# Variants of a nanobody designed against large ribosomal subunit protein uL29

Target sequence: MSHLSMHDIDQMSLEQMLRRLEELREELLQLRAQQALGGSSSNPGEFKQTRRSIARLLTSINSEKKE

Starting nanobody, numbered sequentially rather than by an antibody scheme: QVQLQESGGGLVQAGGSLRLSCTTSGFDRNYLADSWFRQAPGEEREFVGAIDAETGVADYADSVEGRFTISRDNAKNTFYLQMNSLKTEDTAVYYCARKQVVRLPGGRRSIKRVWGQGTQVTVSS

Co-folded model of the target and the binder:
Amino acid sequence: MSHLSMHDIDQMSLEQMLRRLEELREELLQLRAQQALGGSSSNPGEFKQTRRSIARLLTSINSEKKE
Amino acid sequence: QVQLQESGGGLVQAGGSLRLSCTTSGFDRNYLADSWFRQAPGEEREFVGAIDAETGVADYADSVEGRFTISRDNAKNTFYLQMNSLKTEDTAVYYCARKQVVRLPGGRRSIKRVWGQGTQVTVSS
């Protein structure tokens, strides 16, 4: 599923976060391609949630909690 | 080896704007994100924002959301922090950083962070 809560992310290892980011990047590419073909998104909530999930993962990976 | 150099810091009045630059040198195909951090005197280094290397999706700390924007100019190997509506609370040394993905023995991945030297931003009332 394309959206993640901060609770979900808090339970993930670094490797899990990296793999999930790769999946979300791919999903966003597919959604962008669908939007270009149809002129508007058929799933506007999914597009927004995917972007938000990427942003949340980036923040968690970039924050200085523990290396 | 990737090296980062900040520029554009200085003194600015509250309500004003300032644009920081981070020039990257060296080759790095496998980096994850470019980011900005800041550190005020007596405080820990604080995340400001980041931009995803592949998708261009950006995220920001709540304290700067709506006021700061990260952008990139790949032709100049530079990324930026545009700071608008500056407040005295934004006074800090600002650091740019790049997160690289490195492979460990066994194929697992880890994150290595490369930092710039820092640039002082002072917002006067």

All structures and outcomes described here are computed predictions, not laboratory measurements.

## Step 1: V57N

The starting design is the first baseline. V57N replaces Val57 in its CDR2, which rests against Ile54 and Ala55 on a target helix. The variant is predicted to bind far worse, and the mutation is dropped. No reliable bound arrangement emerges, but a polar amide is plausibly a poor substitute for valine on this nonpolar patch.

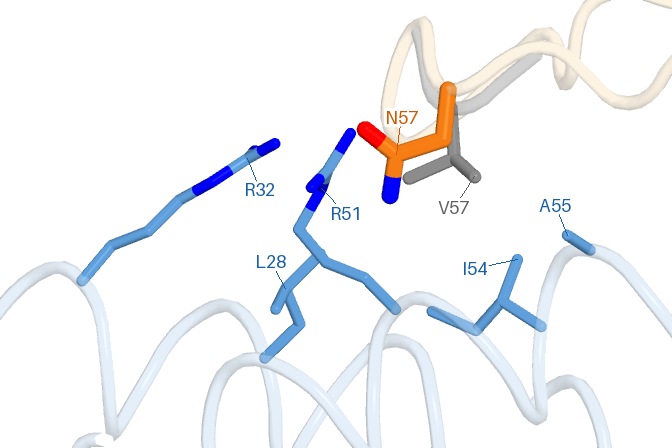
V57N is laid onto the baseline pose, with the old side chain in gray, the new one in orange, and target residues including Ile54 and Ala55 in blue. Only one of the repeated predictions is pictured each time, with dashes for its possible hydrogen bonds; the text counts only contacts that most of the models share.

## Step 2: D59Y

D59Y alters CDR2 Asp59, which touches target Ala55 and hydrogen-bonds to target Thr59. The variant's modelled grip is much looser than before, so Asp59 stays. The placement of the tyrosine is uncertain. Its ring may crowd the helix while carrying the hydroxyl too far out to replace the aspartate's hydrogen bond.

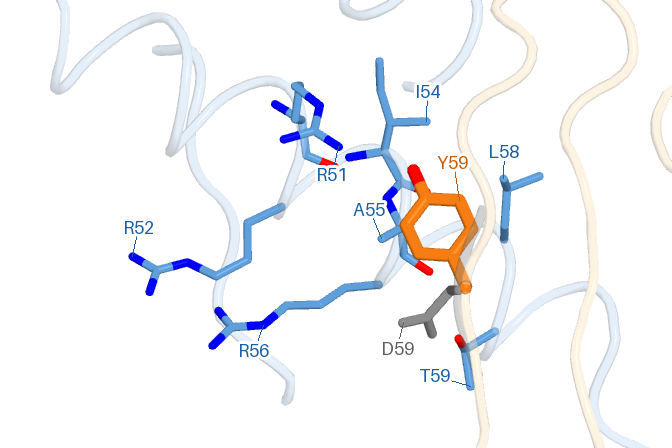
D59Y is overlaid on the baseline pose near target Ala55, Arg56 and Thr59.

## Step 3: A53S

A53S adds a hydroxyl to CDR2 Ala53, which only grazes target Arg25. This mutation is expected to make binding weaker and is not kept. The variant cannot be positioned with confidence, and so marginal an original contact does not explain the loss.

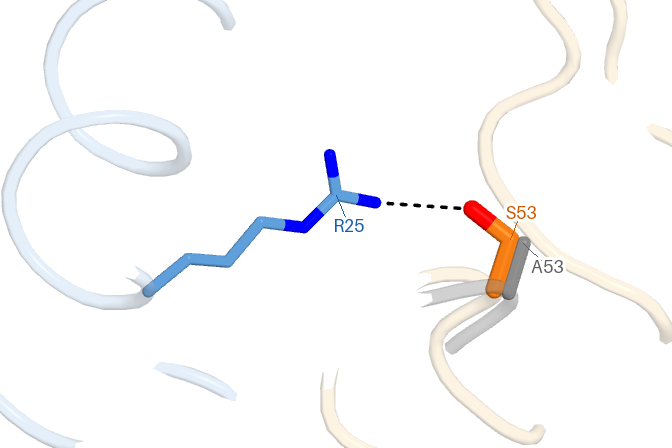
A53S is shown beside target Arg25.

## Step 4: V57W

V57W puts tryptophan where binder Val57 meets target Ile54 and Ala55. The prediction is that it greatly weakens binding, and the baseline stands. There is no dependable model of the new contacts. Since tryptophan is also largely nonpolar, its size and shape are the likelier problem.

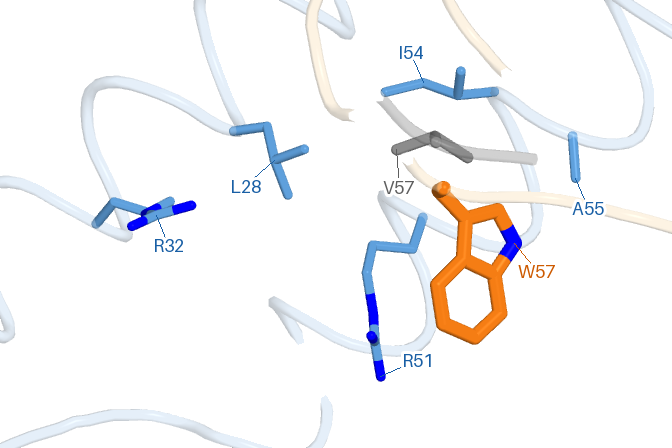
V57W appears with target Leu28, Arg32, Arg51, Ile54 and Ala55.

## Step 5: I111F

I111F changes CDR3 Ile111, which lies against target Leu14 and Leu18. The variant's predicted grip loosens, and isoleucine is retained. How this variant sits is unresolved, though a flat, rigid ring may fit these leucines less readily than a smaller aliphatic side chain.

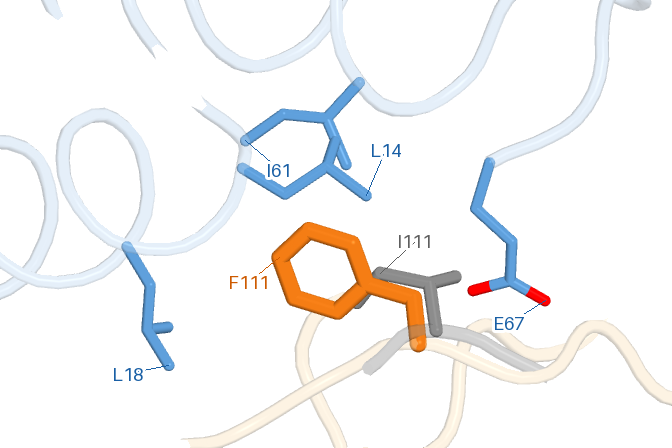
I111F is drawn with target Leu14, Leu18 and Ile61.

## Step 6: D52Q+D59Y

D52Q+D59Y removes two negative charges from CDR2. Asp52 forms a salt bridge with target Arg25 and touches target Leu58, while Asp59 contacts target Ala55 and Thr59. The variant is computed to bind far worse and is set aside. It has no trustworthy pose. D59Y alone is already very damaging, so the cost of D52Q cannot be separated out.

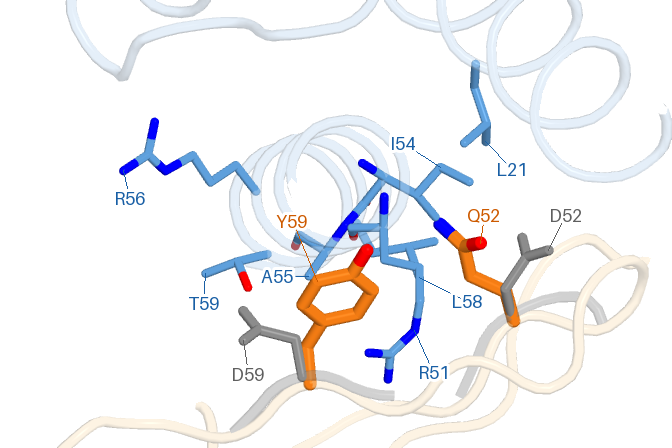
D52Q+D59Y is superimposed on the baseline pose among target Leu21, Ala55, Leu58 and Thr59.

## Step 7: D52F+K99S

D52F+K99S replaces binder Asp52, the partner of target Arg25, together with CDR3 Lys99, which touches target Ile61 and Asn62 and hydrogen-bonds to the Ile61 backbone. The predicted grip is far looser than before, and neither mutation is kept. The new contacts cannot be assigned. Loss of the salt bridge, the bulk of phenylalanine and the short reach of serine could each contribute.

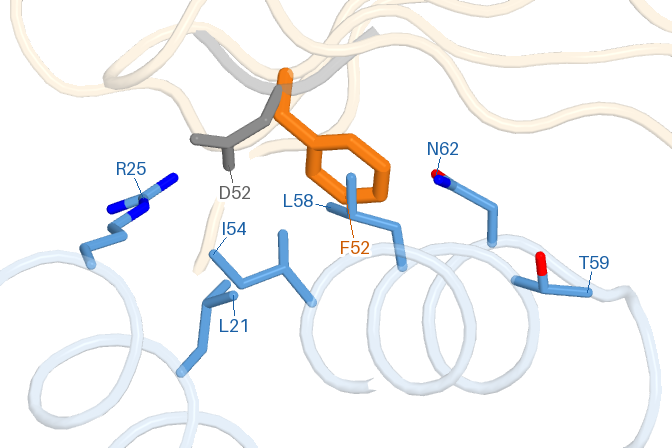
D52F is laid onto the baseline pose near target Leu21, Arg25, Ile54 and Leu58.

## Step 8: E54D

E54D shortens CDR2 Glu54, which lies along target Arg25 and forms a salt bridge with it. The mutation is expected to make binding much weaker, so the baseline is unchanged. No convincing complex is obtained. Keeping the charge is evidently insufficient: aspartate may offer the arginine too little nonpolar surface, or may favor another loop shape.

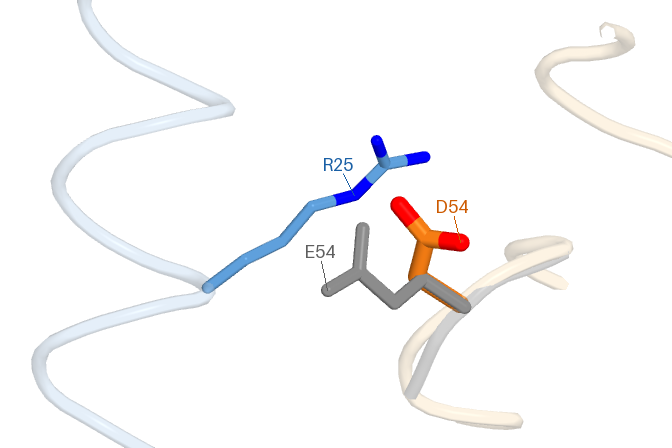
E54D is overlaid on the baseline pose next to target Arg25.

## Step 9: T55W

T55W enlarges CDR2 Thr55, which touches target Arg25 and Leu28 and hydrogen-bonds through its backbone to target Arg32. The calculation suggests that it sharply weakens binding, and threonine stays. The bound geometry is uncertain, but an indole ring may be too large to let the loop lie close to this helix.

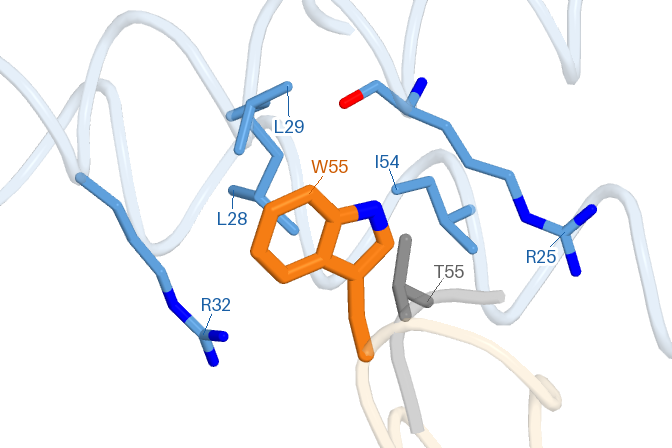
T55W is shown with target Arg25, Leu28, Leu29 and Arg32.

## Step 10: K99L

K99L substitutes leucine for CDR3 Lys99, which contacts target Ile61 and Asn62 and donates a hydrogen bond to the Ile61 backbone. The variant's predicted grip tightens, and it becomes the baseline.

Leu99 rests on target Asn62, and the hydrogen bond is gone. Elsewhere, binder Ala33 and Ala50 come into contact with target Leu58, while binder Asp52 loses touch with it. Leucine may supply packing without the cost of drawing a charged amine out of water, a cost that a hydrogen bond does not always repay.

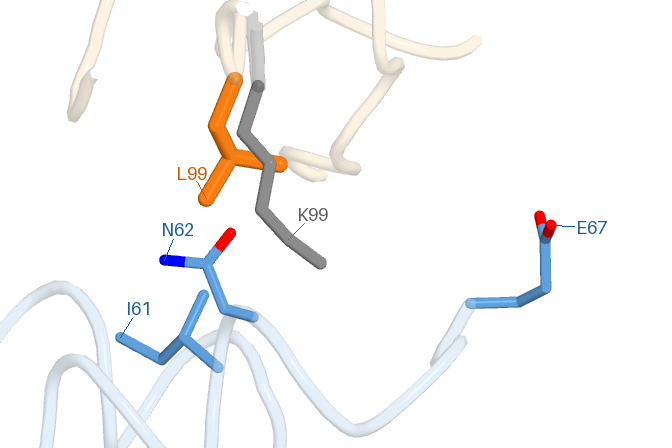
K99L appears with target Ile61, Asn62 and Glu67.

## Step 11: V57L

V57L lengthens binder Val57, which in the K99L baseline touches target Arg51, Ile54 and Ala55. The variant is predicted to bind far worse, so valine remains.

Of those target residues, Leu57 reaches only Arg51. Binder Leu32 also parts from target Leu18 and Ile61, and binder Ala50 from target Leu58, although binder Asp52 and Arg113 gain contacts. Together with V57N and V57W, this suggests a site suited to valine's compact, nonpolar, β-branched shape.

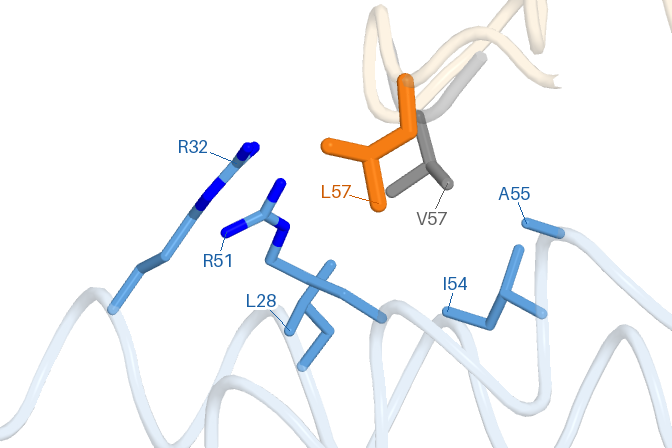
V57L is drawn with target Arg51, Ile54 and Ala55.

## Step 12: S35L

S35L changes CDR1 Ser35, which only brushes target Asn62. The modelled grip is looser than before, and the mutation is dropped.

Leu35 makes only glancing contact with target Leu58, and the binder shifts. Its Val57 trades target Ile54 for Leu28, and its Asp59 gains a salt bridge to target Arg51. Binder Phe47 and Ala50 lose target Asn62 and Leu58, respectively. The added bulk may push the binder into a less favorable position.

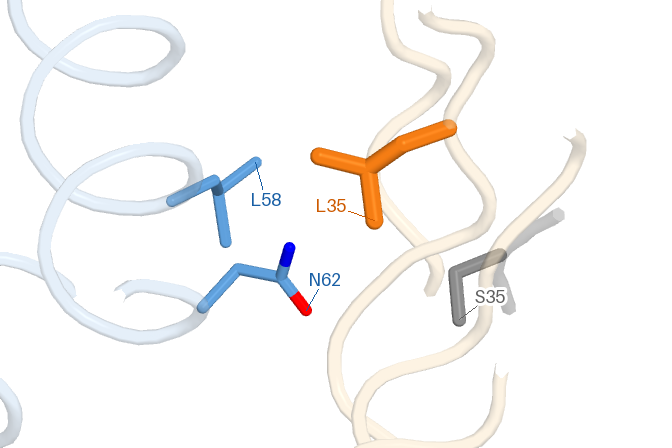
S35L is shown near target Leu58 and Asn62.

## Step 13: A33S

A33S gives a hydroxyl to CDR1 Ala33, which sits against target Leu58. Adding it is expected to make binding tighter, and the baseline now carries A33S+K99L.

Ser33 hydrogen-bonds to target Asn62 in place of the alanine's contact, and binder Asp52 regains target Leu58. Serine probably benefits from offering the asparagine a polar partner while taking up little extra room.

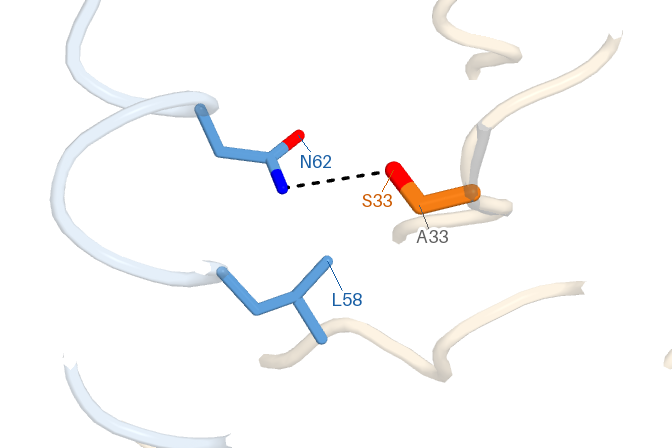
A33S appears with target Leu58 and Asn62.

## Step 14: D52Y+V57M

D52Y+V57M alters two CDR2 residues. Asp52 pairs with target Arg25 and now touches target Ile54 and Leu58, while Val57 meets target Arg51, Ile54 and Ala55. The prediction is that the pair greatly weakens binding, and both mutations are discarded. No reliable pose is available. Removing the carboxylate and lengthening the side chain at position 57 are both plausible causes, which this step cannot distinguish.

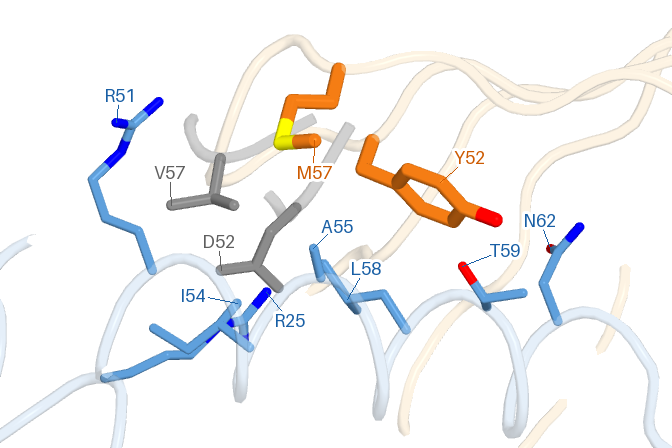
D52Y+V57M is drawn with target Arg25, Arg51, Ile54, Ala55 and Leu58.

## Step 15: T55Q+L99F

T55Q+L99F replaces binder Thr55, which contacts target Arg25, Leu28 and Arg32, and binder Leu99, which now touches target Ile61 and Asn62. The computed grip loosens greatly, leaving the baseline as it is.

Gln55 keeps the threonine's contacts and adds hydrogen bonds to target Arg32 and the Arg25 backbone, while Phe99 retains only target Asn62. Binder Ser33 replaces Asp52 against target Leu58, and binder Glu54 loses target Leu29. The lost packing may outweigh the added hydrogen bonds, but neither mutation can be blamed individually.

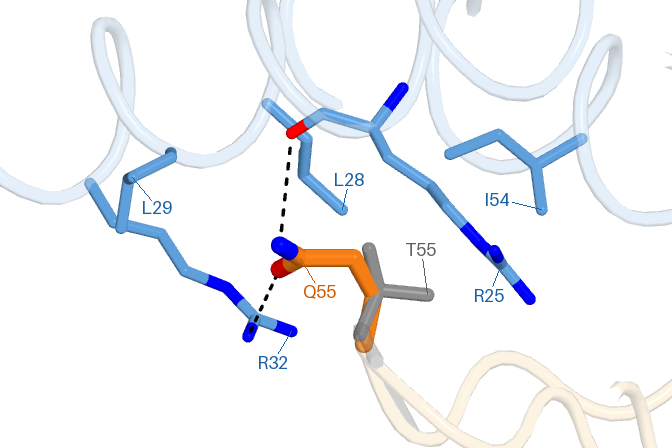
T55Q is shown with target Arg25, Leu28, Leu29 and Arg32.

## Step 16: S33T

S33T adds a methyl group to binder Ser33, the hydrogen-bond partner of target Asn62. The variant is predicted to bind worse, so serine is kept. Thr33 preserves the bond, and binder Ile111 gains contact with target Lys66, but binder Ala50 separates from target Leu58. The methyl may disturb close packing nearby.

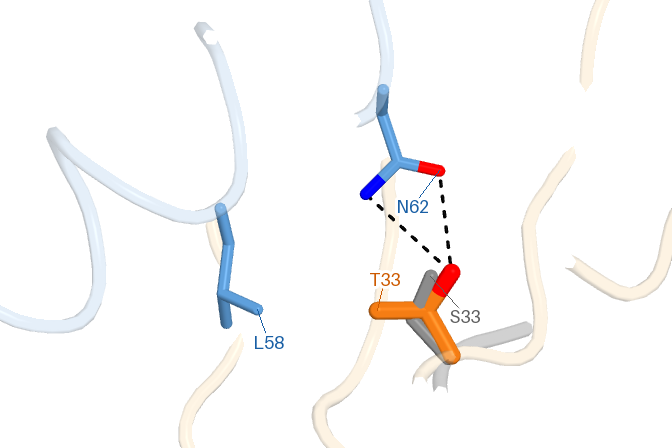
S33T appears beside target Leu58 and Asn62.

## Step 17: D52Y

D52Y, here made alone, replaces the binder aspartate that pairs with target Arg25 and touches target Ile54 and Leu58. The predicted grip is much looser than before, and Asp52 stays. Although the variant cannot be placed reliably, this step shows that D52Y is harmful without V57M. Lost charge pairing, added bulk or both may be responsible.

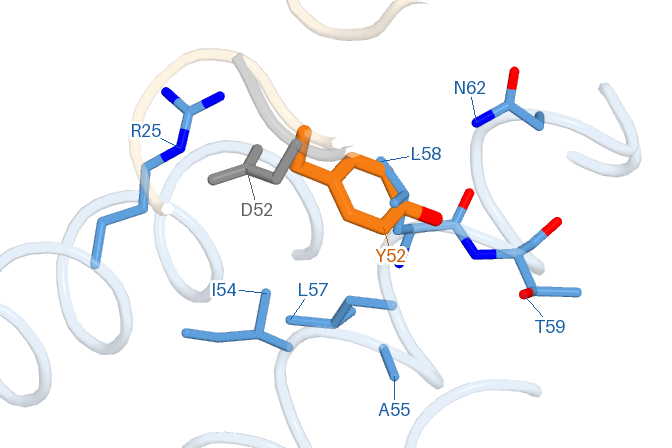
D52Y is superimposed on the baseline pose near target Arg25, Ile54 and Leu58.

## Step 18: E54I+I111L

E54I+I111L changes CDR2 Glu54, which forms a salt bridge with target Arg25 and touches both it and Leu29, and CDR3 Ile111, which now rests on target Leu14. Adding the pair is expected to make binding tighter, and both mutations join the baseline.

Binder Ile54 lies against target Arg25 with no salt bridge, and binder Leu111 keeps the contact with target Leu14. Binder Arg113 gains a hydrogen bond to target Asn62, while binder Leu32 loses target Leu18. Neither mutation can be credited alone. Read alongside E54D, the result suggests that packing along the arginine may matter more than charge at binder position 54.

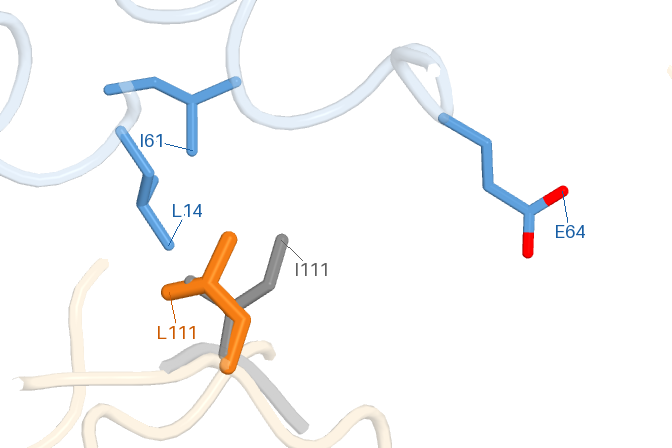
I111L is drawn with target Leu14, Ile61 and Glu64.

## Step 19: S33F

S33F puts an aromatic ring where binder Ser33 hydrogen-bonds to target Asn62. The calculation suggests that it greatly weakens binding, and it is not adopted.

Phe33 lacks that bond but reaches target Leu21, Leu58 and Ile61. Meanwhile, binder Leu32 loses target Leu21 and Ile61, and binder Asp52 loses target Leu58. The ring thus appears to displace its neighbors from surface they already cover, sacrificing a hydrogen bond in the process.

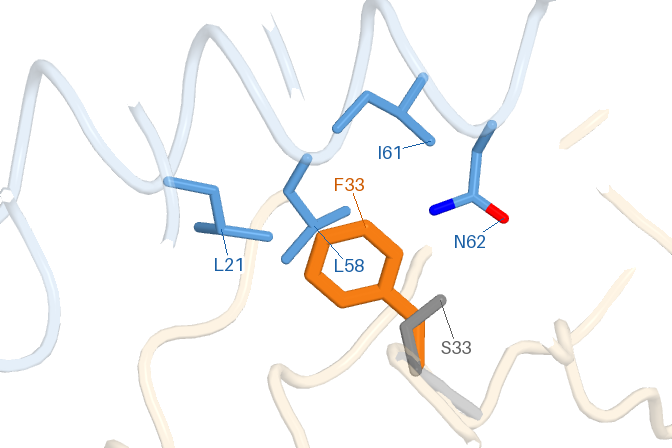
S33F is shown with target Leu21, Leu58, Ile61 and Asn62.

## The A33S+E54I+K99L+I111L design

The best design of the series is the baseline reached in step 18. It is predicted to bind far better than the starting nanobody, and its interface is modelled with moderate confidence.

Final sequence: QVQLQESGGGLVQAGGSLRLSCTTSGFDRNYLSDSWFRQAPGEEREFVGAIDAITGVADYADSVEGRFTISRDNAKNTFYLQMNSLKTEDTAVYYCARLQVVRLPGGRRSLKRVWGQGTQVTVSS

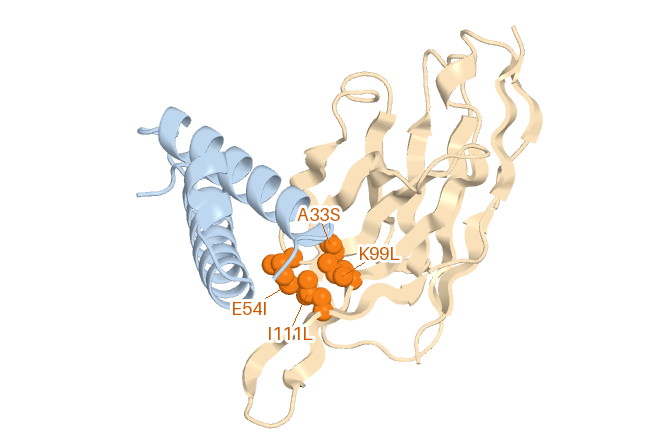
The whole final complex shows the target in pale blue and the binder in pale orange, with the A33S, E54I, K99L and I111L side chains as orange spheres.

## What the predictions favor against uL29

The predictions favor a binder whose CDR2 fits closely against the target's helices. Binder Asp52 supplies a salt bridge to target Arg25, and binder Asp59 a hydrogen bond to target Thr59. Short acidic side chains are preferred at both positions, although only larger, neutral alternatives are tested. Compact, β-branched residues suit the positions between them, with Thr55 against target Arg25 and Leu28, and Val57 against target Ile54 and Ala55. Binder position 53 favors alanine over serine. Position 54 accepts isoleucine, at least alongside I111L, but fares badly with aspartate.

Around target Leu58, Ile61 and Asn62, the favored binder has a small hydrogen-bonding serine at position 33, serine rather than leucine at 35, and leucine rather than lysine at 99. Binder position 111 favors an aliphatic side chain against target Leu14. The binder's Leu32, Phe47, Ala50 and Arg113 also line the modelled interface, as does its Arg109, which pairs with target Glu15 and Glu22. None of these is varied, so their preferences remain unknown.

The predictions argue most consistently against added bulk. Every variant carrying a new aromatic residue at binder position 33, 52, 55, 57, 59, 99 or 111 falls below its baseline, although position 99 receives one only in a pair. Even conservative exchanges such as V57L, E54D and S33T are unfavorable. New contacts appear worthwhile mainly when they leave the surrounding packing largely intact.